Substitutions in a minibinder designed against YndB

The target is the putative conserved protein YndB (AHSA1/START domain) from Nitrosomonadales.

Target sequence: MSALAPEKPNEIIITRTVKAPIQRVWQMFTQPEHIQHWWGPNGFTNTIFEMDVRVGGLWRYIMHAPANTDGSPGTNYNNWIRYTTLTEPTFMAYEHGGDDPDHAEFNATLTLQDLGDQTQVTLRIILESAAQRKALAEFGAIEGGEQTLARLDAYLTATGNPTEKLLHF

Starting binder sequence: NDSALNFTFGGGMRRYKARVDELEAKANSADGGDMTDEERELLEILLSMSKDSLAFFLVDVEEARRRRRQ

Predicted complex (target, then binder):
Amino acid sequence: MSALAPEKPNEIIITRTVKAPIQRVWQMFTQPEHIQHWWGPNGFTNTIFEMDVRVGGLWRYIMHAPANTDGSPGTNYNNWIRYTTLTEPTFMAYEHGGDDPDHAEFNATLTLQDLGDQTQVTLRIILESAAQRKALAEFGAIEGGEQTLARLDAYLTATGNPTEKLLHF
Amino acid sequence: NDSALNFTFGGGMRRYKARVDELEAKANSADGGDMTDEERELLEILLSMSKDSLAFFLVDVEEARRRRRQ
């Protein structure tokens, strides 16, 4: 097994070093005014109904897929996350599910490593089996995670300049 | 836009659905004994997973590449 393989066969690990200090990156993951703009693969937007960042708290949201090429609206996907561990600014663990609030689909962890002006972000997706990991990877799970962290890095760059103006108003 | 671009639109969810349809057809064919253990396991996983929770992962790789070229 190569040094780059997931540490466990049932896990997907996505890592990116982003150009921001650790506290700023923690804010990007924990404040709805930020995470709504970058969470998800390319083209997705978000509507957040609640986001209670505490152990046992719920982040409930819809992910909106981009419009189809025929002009029809993209599909909406109900999502929730329940936080199970929070150690600001370095670590969180959470359950992730869809439409059924009583049925978590998988667990995940976020680890932030302080590198000074930069932060290493590690998103670990913990699945039930190696077969489930293989299925998710077949349908783009690694690429989706990479896009999501690239969007985080782009968002940090865009918002690291407080004089940058919003076109809204 | 040409017909090939329209055919590839629909992202990971379309690929997911197409794969499920393919595997179900194989499971139900007159040759029904040709389905591998791996294919049977994959079908069970795909049928058990919520499309809502998969949205974080499923990526329209063809659409993403097309947009990057344009």
């Amino acid at each position: 097994m190569s040094a780059l393989a997931p540490e466990k066969p049932n896990e997907i690990i996505i890592t990116r070093t982003v150009k921001a200090p650790i506290q700023r990156v923690w804010q990007m993951f924990t404040q709805p005014e930020h995470i709504q703009h970058w969470w998800g693969p390319n083209g997705f937007t978000n509507t957040i109904f609640e986001m209670d960042v505490r152990v046992g708290g719920l982040w409930r949201y819809i992910m909106h897929a981009p419009a189809n090429t025929d002009g029809s609206p993209g599909t909406n996907y109900n999502n929730w996350i329940r936080y199970t561990t929070l150690t600001e600014p370095t670590f969180m663990a959470y359950e992730h599910g869809g439409d059924d609030p009583d049925h978590a689909e998988f667990n995940a962890t976020l680890t932030l490593q302080d590198l000074g002006d930069q932060t290493q972000v590690t998103l670990r997706i913990i699945l039930e089996s190696a077969a489930q990991r293989k299925a998710l990877a077949e349908f783009g799970a690694i690429e989706g995670g990479e896009q999501t962290l690239a969007r985080l890095d782009a968002y940090l760059t865009a918002t690291g300049n407080p004089t940058e103006k919003l076109l809204h108003f | 836009n040409d017909s090939a671009l329209n055919f590839t639109f629909g992202g990971g969810m379309r690929r997911y659905k197409a794969r499920v349809d393919e595997l179900e057809a194989k499971a139900n064919s007159a040759d029904g004994g040709d389905m591998t253990d791996e294919e049977r396991e994959l079908l069970e996983i795909l049928l058990s997973m919520s499309k809502d929770s998969l949205a974080f992962f499923l990526v329209d790789v063809e659409e993403a590449r097309r947009r990057r070229r344009q």

The structures and binding effects described here all come from computation, and none has been measured.

1. The first variant makes the substitution L5A in a loop near the binder's N-terminus, where Leu5 has no consistent contact with the target. Predicted affinity is essentially unchanged, and the starting sequence remains the best design so far. Ala5 finds no lasting partner either, so shortening this side chain probably takes nothing away from the interface.

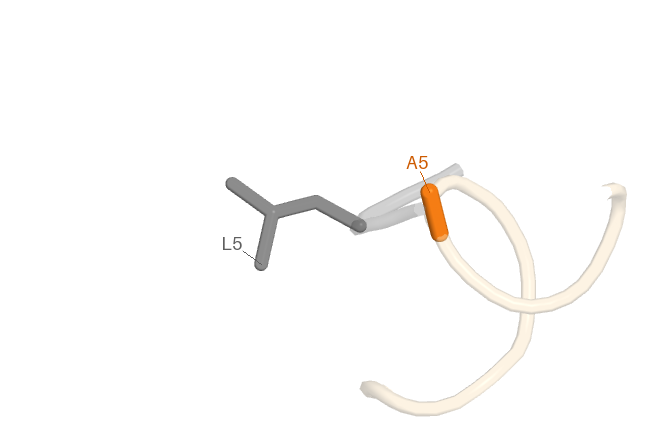
L5A is shown with no target residue close enough to draw; in the close-ups, the old side chain is gray, the new one orange and target residues blue. The close-ups each come from a single predicted structure, whose polar contacts are dashed; the text counts only contacts that most of the models share.

2. R15K changes a residue in the binder's first helix, where Arg15 lies against the target's Phe139 and hydrogen-bonds to the backbone of Glu138. The substitution is expected to enhance affinity, and this variant becomes the best design so far. Lys15 keeps the positive charge and the contact with Phe139 but gives up the hydrogen bond. That bond appears dispensable, though the contacts do not explain why lysine does better.

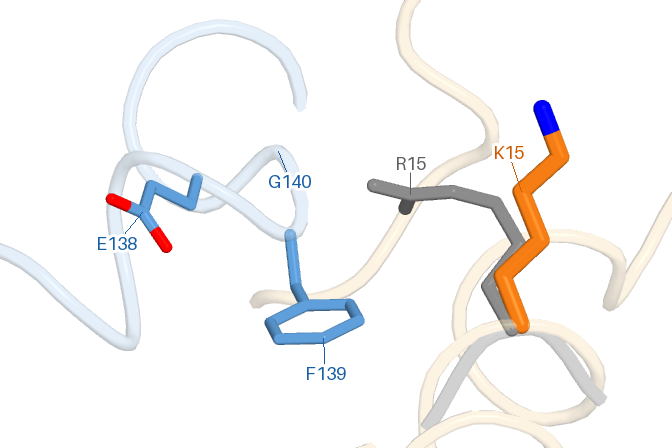
R15K is shown beside the target's Glu138, Phe139 and Gly140.

3. S53G removes a side chain from the binder's third helix. In the current design, Ser53 sits against the target's Glu105 and forms hydrogen bonds with it and with the backbone of Gly98. Predicted affinity is lower, so serine stays. The variant cannot be placed on the target with confidence, which leaves no new contacts to interpret. Glycine has no hydroxyl to offer Glu105 and tends to loosen helices, and either could contribute.

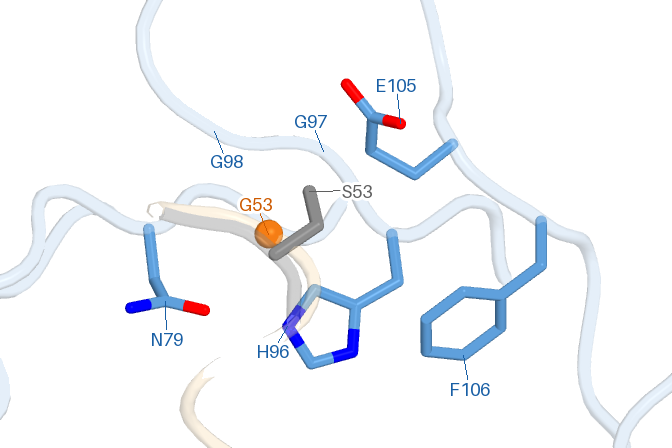
S53G is shown with the target's Asn79, His96, Gly97, Gly98, Glu105 and Phe106.

4. L5F puts an aromatic ring in place of the binder's Leu5, which in the current model only grazes the target's Thr69. There is no appreciable change in predicted affinity, and the substitution is not kept. Phe5 makes no persistent contact. With a smaller and a larger side chain both neutral, this position seems to lie outside the working interface.

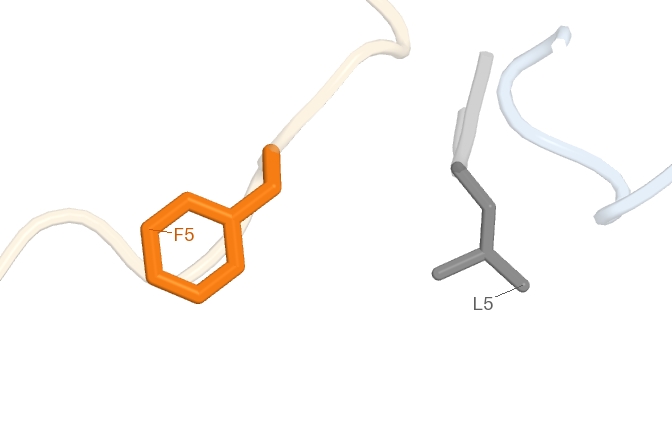
L5F is shown with the old binder laid onto the new pose and no target residue near enough to draw.

5. S53T adds a methyl group to the binder serine that hydrogen-bonds to the target's Glu105 and Gly98 backbone. This time predicted affinity is higher, and Thr53 joins Lys15 in the best design so far. Threonine retains the hydrogen bond and packing with Glu105, and it rests against Gly97 while losing the bond to Gly98. Elsewhere, the binder's Met13 loses contact with the target's Tyr77, and the binder's Phe56 with Leu123 and Thr148. The likely advantage is a side chain that still supplies a hydroxyl, which glycine cannot, while fitting the target's strand more snugly than serine.

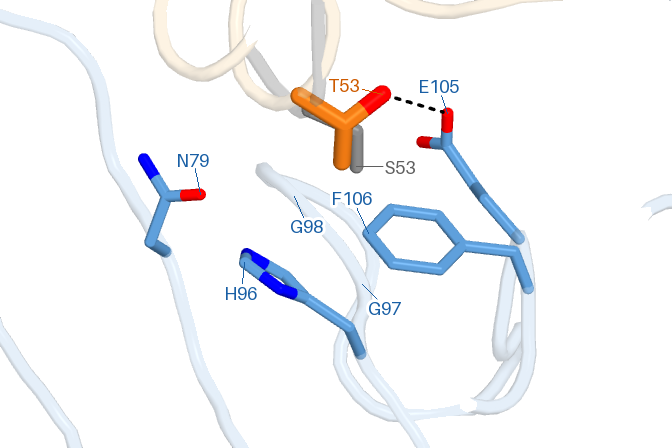
S53T is shown among the target's Asn79, His96, Gly97, Gly98, Glu105 and Phe106.

6. A55T enlarges a residue in the binder's third helix, where the methyl group of Ala55 nestles against the target's Phe44 and Tyr77. The substitution is expected to reduce affinity sharply and is dropped. No reliable binding pose emerges. A plausible reading is that the space beside these aromatic rings suits a small nonpolar group and cannot comfortably take a bulkier, partly polar one.

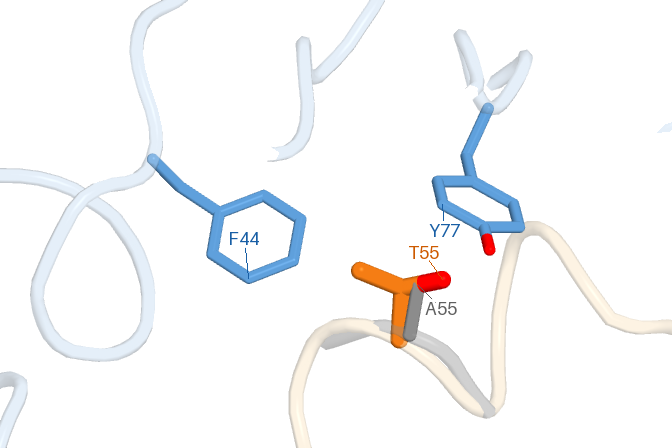
A55T is shown next to the target's Phe44 and Tyr77.

7. D52S replaces an aspartate in the same helix. The binder's Asp52 contacts the target's Tyr77, Asn78 and Gly98, hydrogen-bonds to the backbone of Asn78, and uses its own backbone to bond with Asn79. It also lies near the like-charged Asp99. Predicted affinity is much lower with serine, and Asp52 is retained. Ser52 keeps the Tyr77 contact and the Asn78 hydrogen bond and even gains a bond to Asp99, but it loses the Asn79 bond and the packing on Asn78 and Gly98. Aspartate's fit against this strand apparently outweighs any repulsion from its neighbor.

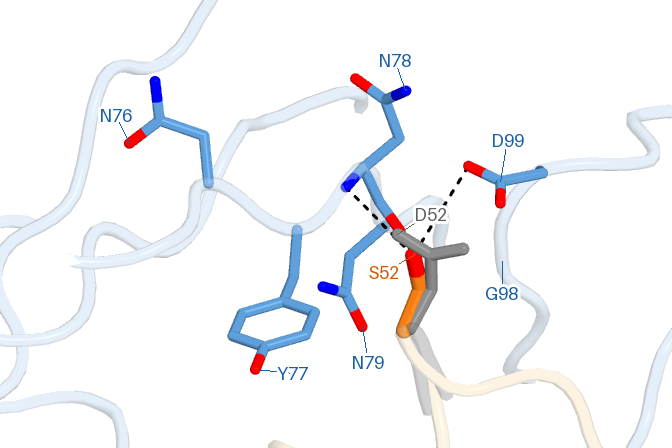
D52S is shown with the target's Asn76, Tyr77, Asn78, Asn79, Gly98 and Asp99.

8. M49R/T53K/V61Y alters three binder positions together. Met49, in the loop before the third helix, lies on the target's Gln132 and Leu136. Thr53 contacts Gly97 and Glu105 on the target, and Val61, in the fourth helix, touches Glu143. The combination is expected to reduce affinity greatly, and none of it carries forward. The model offers no trustworthy pose. Arginine may place a charge on a partly hydrophobic patch, and lysine may be too long for threonine's site, but the loss cannot be assigned to any one substitution.

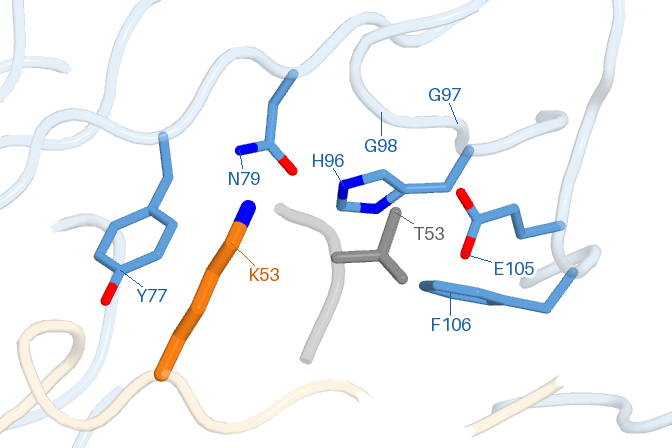
T53K is shown with the variant laid onto the earlier design's pose, near the target's Tyr77, Asn79, Gly97, Gly98 and Glu105.

9. Y16I swaps an aromatic side chain for a branched aliphatic one in the binder's first helix, where Tyr16 leans on the target's Phe139. The result is a far lower predicted affinity, so tyrosine stays. The variant's placement on the target is too uncertain to read contacts from. Hydrophobic character alone seems insufficient here, perhaps because isoleucine lacks the reach and flat face that tyrosine presents to Phe139.

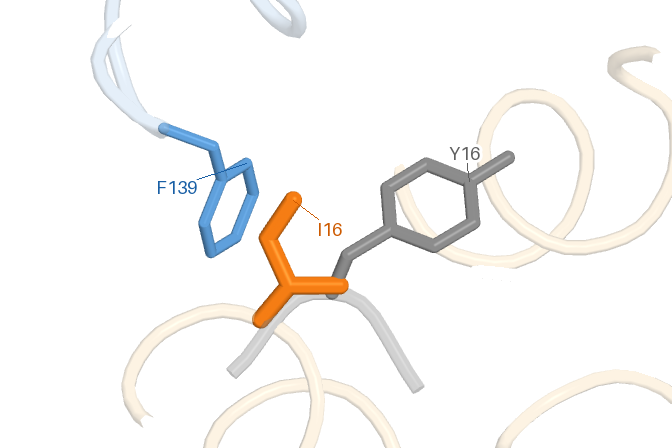
Y16I is shown beside the target's Phe139.

10. A55N puts an amide in place of the binder's Ala55 methyl group, which contacts the target's Phe44 and Tyr77. Predicted affinity is again much lower, and the best design so far is unchanged. The binder shifts, with Asn55 touching Tyr77 but not Phe44. The binder's Asp52 trades its hydrogen bonds to the target's Asn78 and Asn79 for one to the Asp99 backbone, and Thr53 leaves the target's Gly97. Taken with the threonine result, this suggests that a larger, more polar residue at position 55 keeps the helix from seating properly.

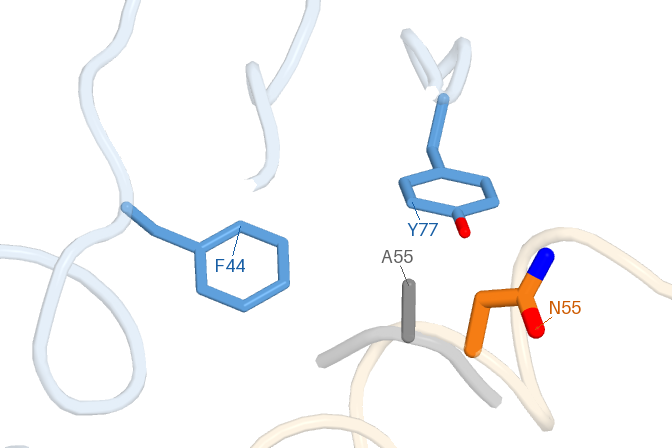
A55N is shown against the target's Phe44 and Tyr77.

11. L5A/M49F/V61R combines substitutions at the binder's Leu5, which has no regular partner, Met49, which rests on the target's Gln132 and Leu136, and Val61, which touches the target's Glu143. Together they are expected to enhance affinity, and all three enter the best design so far. Ala5 stays clear of the target, while Phe49 covers the same residues as methionine. Arg61 forms a salt bridge with Glu143 and extends along Glu138 and Gly140. Elsewhere, the binder's Phe7 picks up the target's Asn42, Gly43 and Pro66, while the binder's Phe9 leaves Pro66 and Lys15 leaves Phe139. Since L5A was neutral alone, the gain more likely comes from the ring on a hydrophobic patch, the positive charge on an acidic surface, or both; this variant cannot separate them.

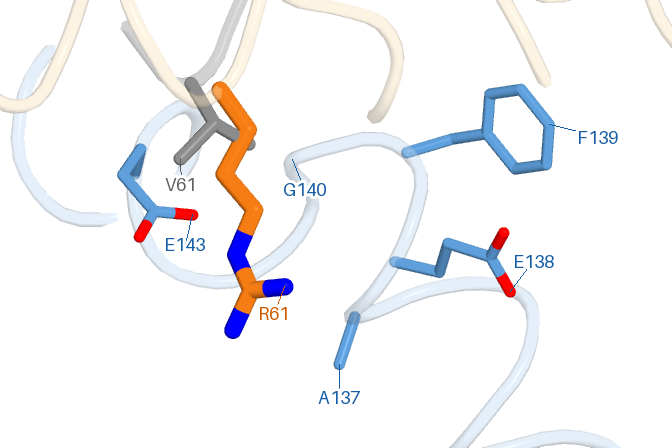
V61R is shown with the target's Ala137, Glu138, Phe139, Gly140 and Glu143.

12. D52S is now made in the updated binder, where Asp52 still contacts the target's Tyr77, Asn78, Asn79 and Gly98 and lies close to Asp99. As before, it is expected to reduce affinity substantially and is discarded. Ser52 holds only the hydrogen bond to the Asn78 backbone. The binder's Ser50 also loses its backbone bond to the target's Glu105, and the binder's Thr53 and Val59 come away from Gly97 and Pro41, respectively. The same result in two backgrounds supports the idea that aspartate helps position this whole stretch.

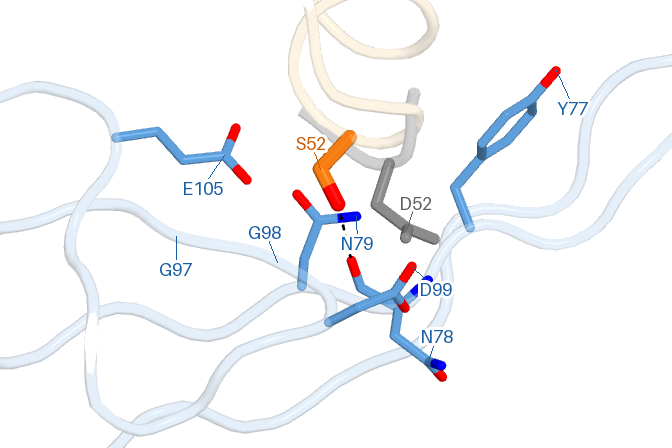
D52S is shown with the target's Tyr77, Asn78, Asn79, Gly97, Gly98, Asp99 and Glu105.

13. Y16K introduces a flexible, charged side chain where the binder's Tyr16 meets the target's Phe139. With lysine, predicted affinity is far lower, and Tyr16 remains. Lys16 has no stable contact, and the binder moves. Its Leu46 now touches the target's Ala135 and Leu136 and its Lys51 reaches Tyr77, while its Phe7 loses Asn42, Gly43 and Pro66. Neither lysine nor isoleucine stands in for tyrosine, which points to the aromatic ring as the useful feature.

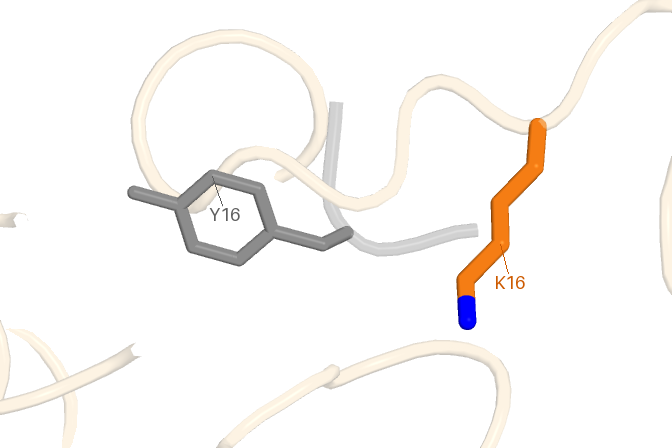
Y16K is shown with the old binder laid onto the new pose and no target residue within drawing range.

14. K15F places a ring at the binder's Lys15, which by now only brushes the target's Phe139. The substitution is expected to reduce affinity markedly, so lysine is kept. Phe15 engages Phe139 no more closely. Farther away, the binder's Thr8 loses a hydrogen bond to the target's Gln147, and the binder's Arg65 stops packing against Glu143. The local contacts do not account for so large an effect, although removing a positive charge near an acidic part of the target may play a role.

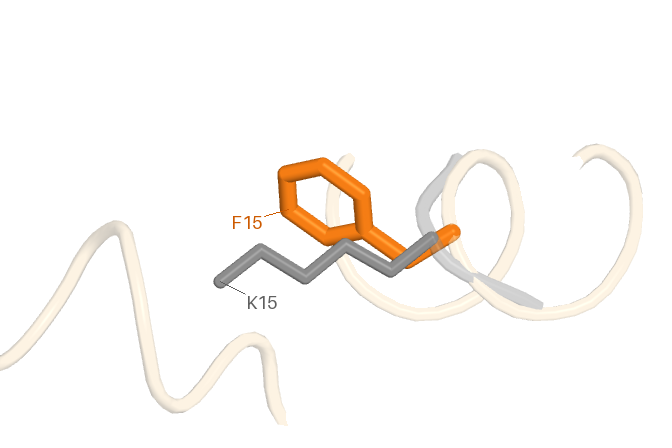
K15F is shown with no target residue close enough to draw.

15. F57M changes the end of the binder's third helix, where Phe57 sits among the target's hydrophobic Phe106, Ile125, Leu136 and Ala141. Predicted affinity is higher, making this the best design so far. Met57 keeps Phe106 and Leu136 but not Ile125 or Ala141. The binder's Leu58 now reaches Ala141, Lys15 regains Phe139, and Lys51 meets the target's Tyr77. The binder's Val59 gives up its contact with Gly140 and a backbone hydrogen bond with Phe139. Methionine is still hydrophobic but more pliable than a ring, which may let its neighbors settle more favorably.

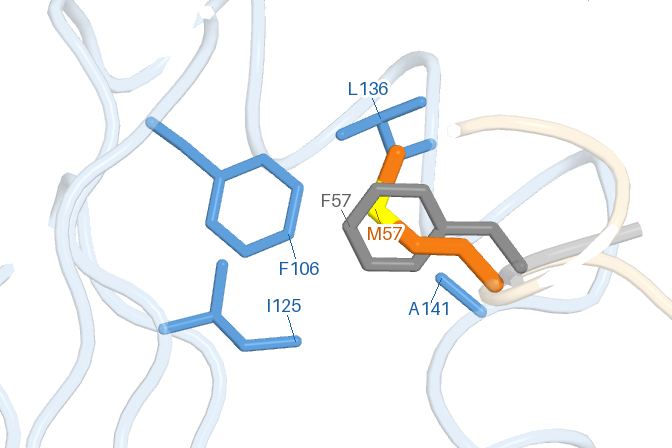
F57M is shown among the target's Phe106, Ile125, Leu136 and Ala141.

16. L58D puts a carboxylate in the loop after the binder's third helix, where Leu58 lies against the target's Phe139 and Ala141. Predicted affinity is much lower, and the substitution is not adopted. Asp58 contacts Phe44 and Tyr77 instead, hydrogen-bonding to the tyrosine, and the binder's Met57 takes up Ala141. In the binder's fourth helix, Ala64 leaves the target's Glu143, and Arg65 and Arg68 lose their salt bridges to Glu143 and Glu146. A charge is probably a poor match for leucine's nonpolar site, and the new hydrogen bond does not appear to repay the lost contacts.

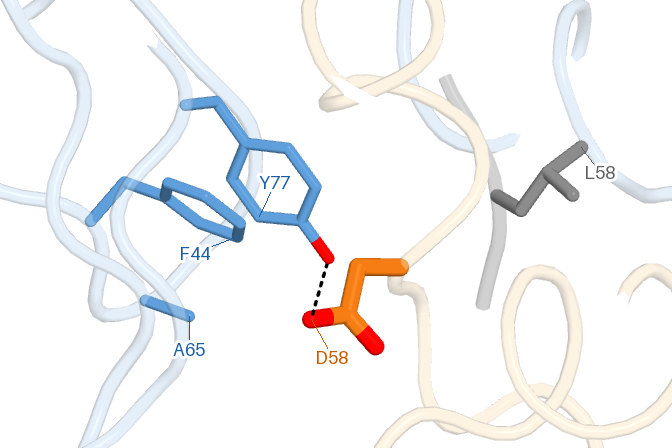
L58D is shown with the old binder laid onto the new pose, near the target's Phe44, Ala65 and Tyr77.

The best design overall is variant 15, which carries L5A/R15K/M49F/S53T/F57M/V61R. Its predicted affinity is much higher than that of the starting binder, and its interface is modelled with confidence.

Final binder sequence: NDSAANFTFGGGMRKYKARVDELEAKANSADGGDMTDEERELLEILLSFSKDTLAFMLVDREEARRRRRQ

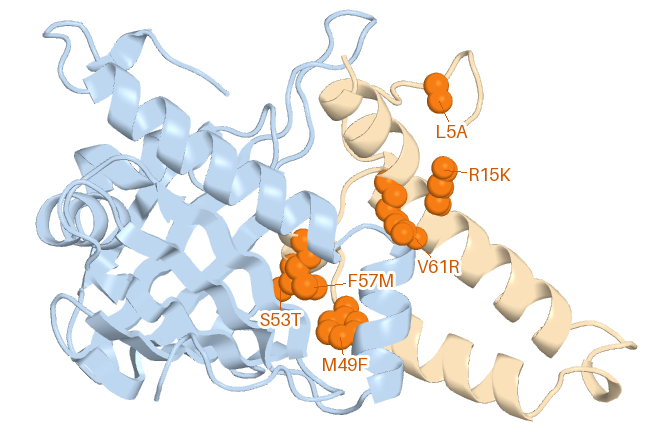
The final complex is shown with the target in pale blue, the binder in pale orange and the side chains that differ from the start as orange spheres.

The predictions favor a binder whose third helix fits closely against this target. That means aspartate at position 52 along the target's Tyr77 to Asn79, threonine at 53 to meet Gly97 and Glu105, and a small alanine at 55 beside Phe44 and Tyr77. Hydrophobic side chains complete the core, with flexible Met57 on the target's Phe106 and Leu136, and Leu58 on Phe139 and Ala141. The binder's Phe56, against Trp39, Gly40, Met63 and His96, also belongs to this core but was never varied.

Around the core, the models favor an aromatic residue at binder position 16 against the target's Phe139, with lysine at 15. The binder's Phe49 covers the target's Leu127, Gln132 and Leu136, and its Arg61, Arg65 and Arg68 pair with the acidic Glu143 and Glu146, although the benefit of Phe49 and Arg61 was seen only in combination. Position 5 appears to matter little. The predictions argue against serine at 52, glycine at 53, larger polar residues at 55, a negative charge at 58, phenylalanine at 15, and replacing the ring at 16 with isoleucine or lysine.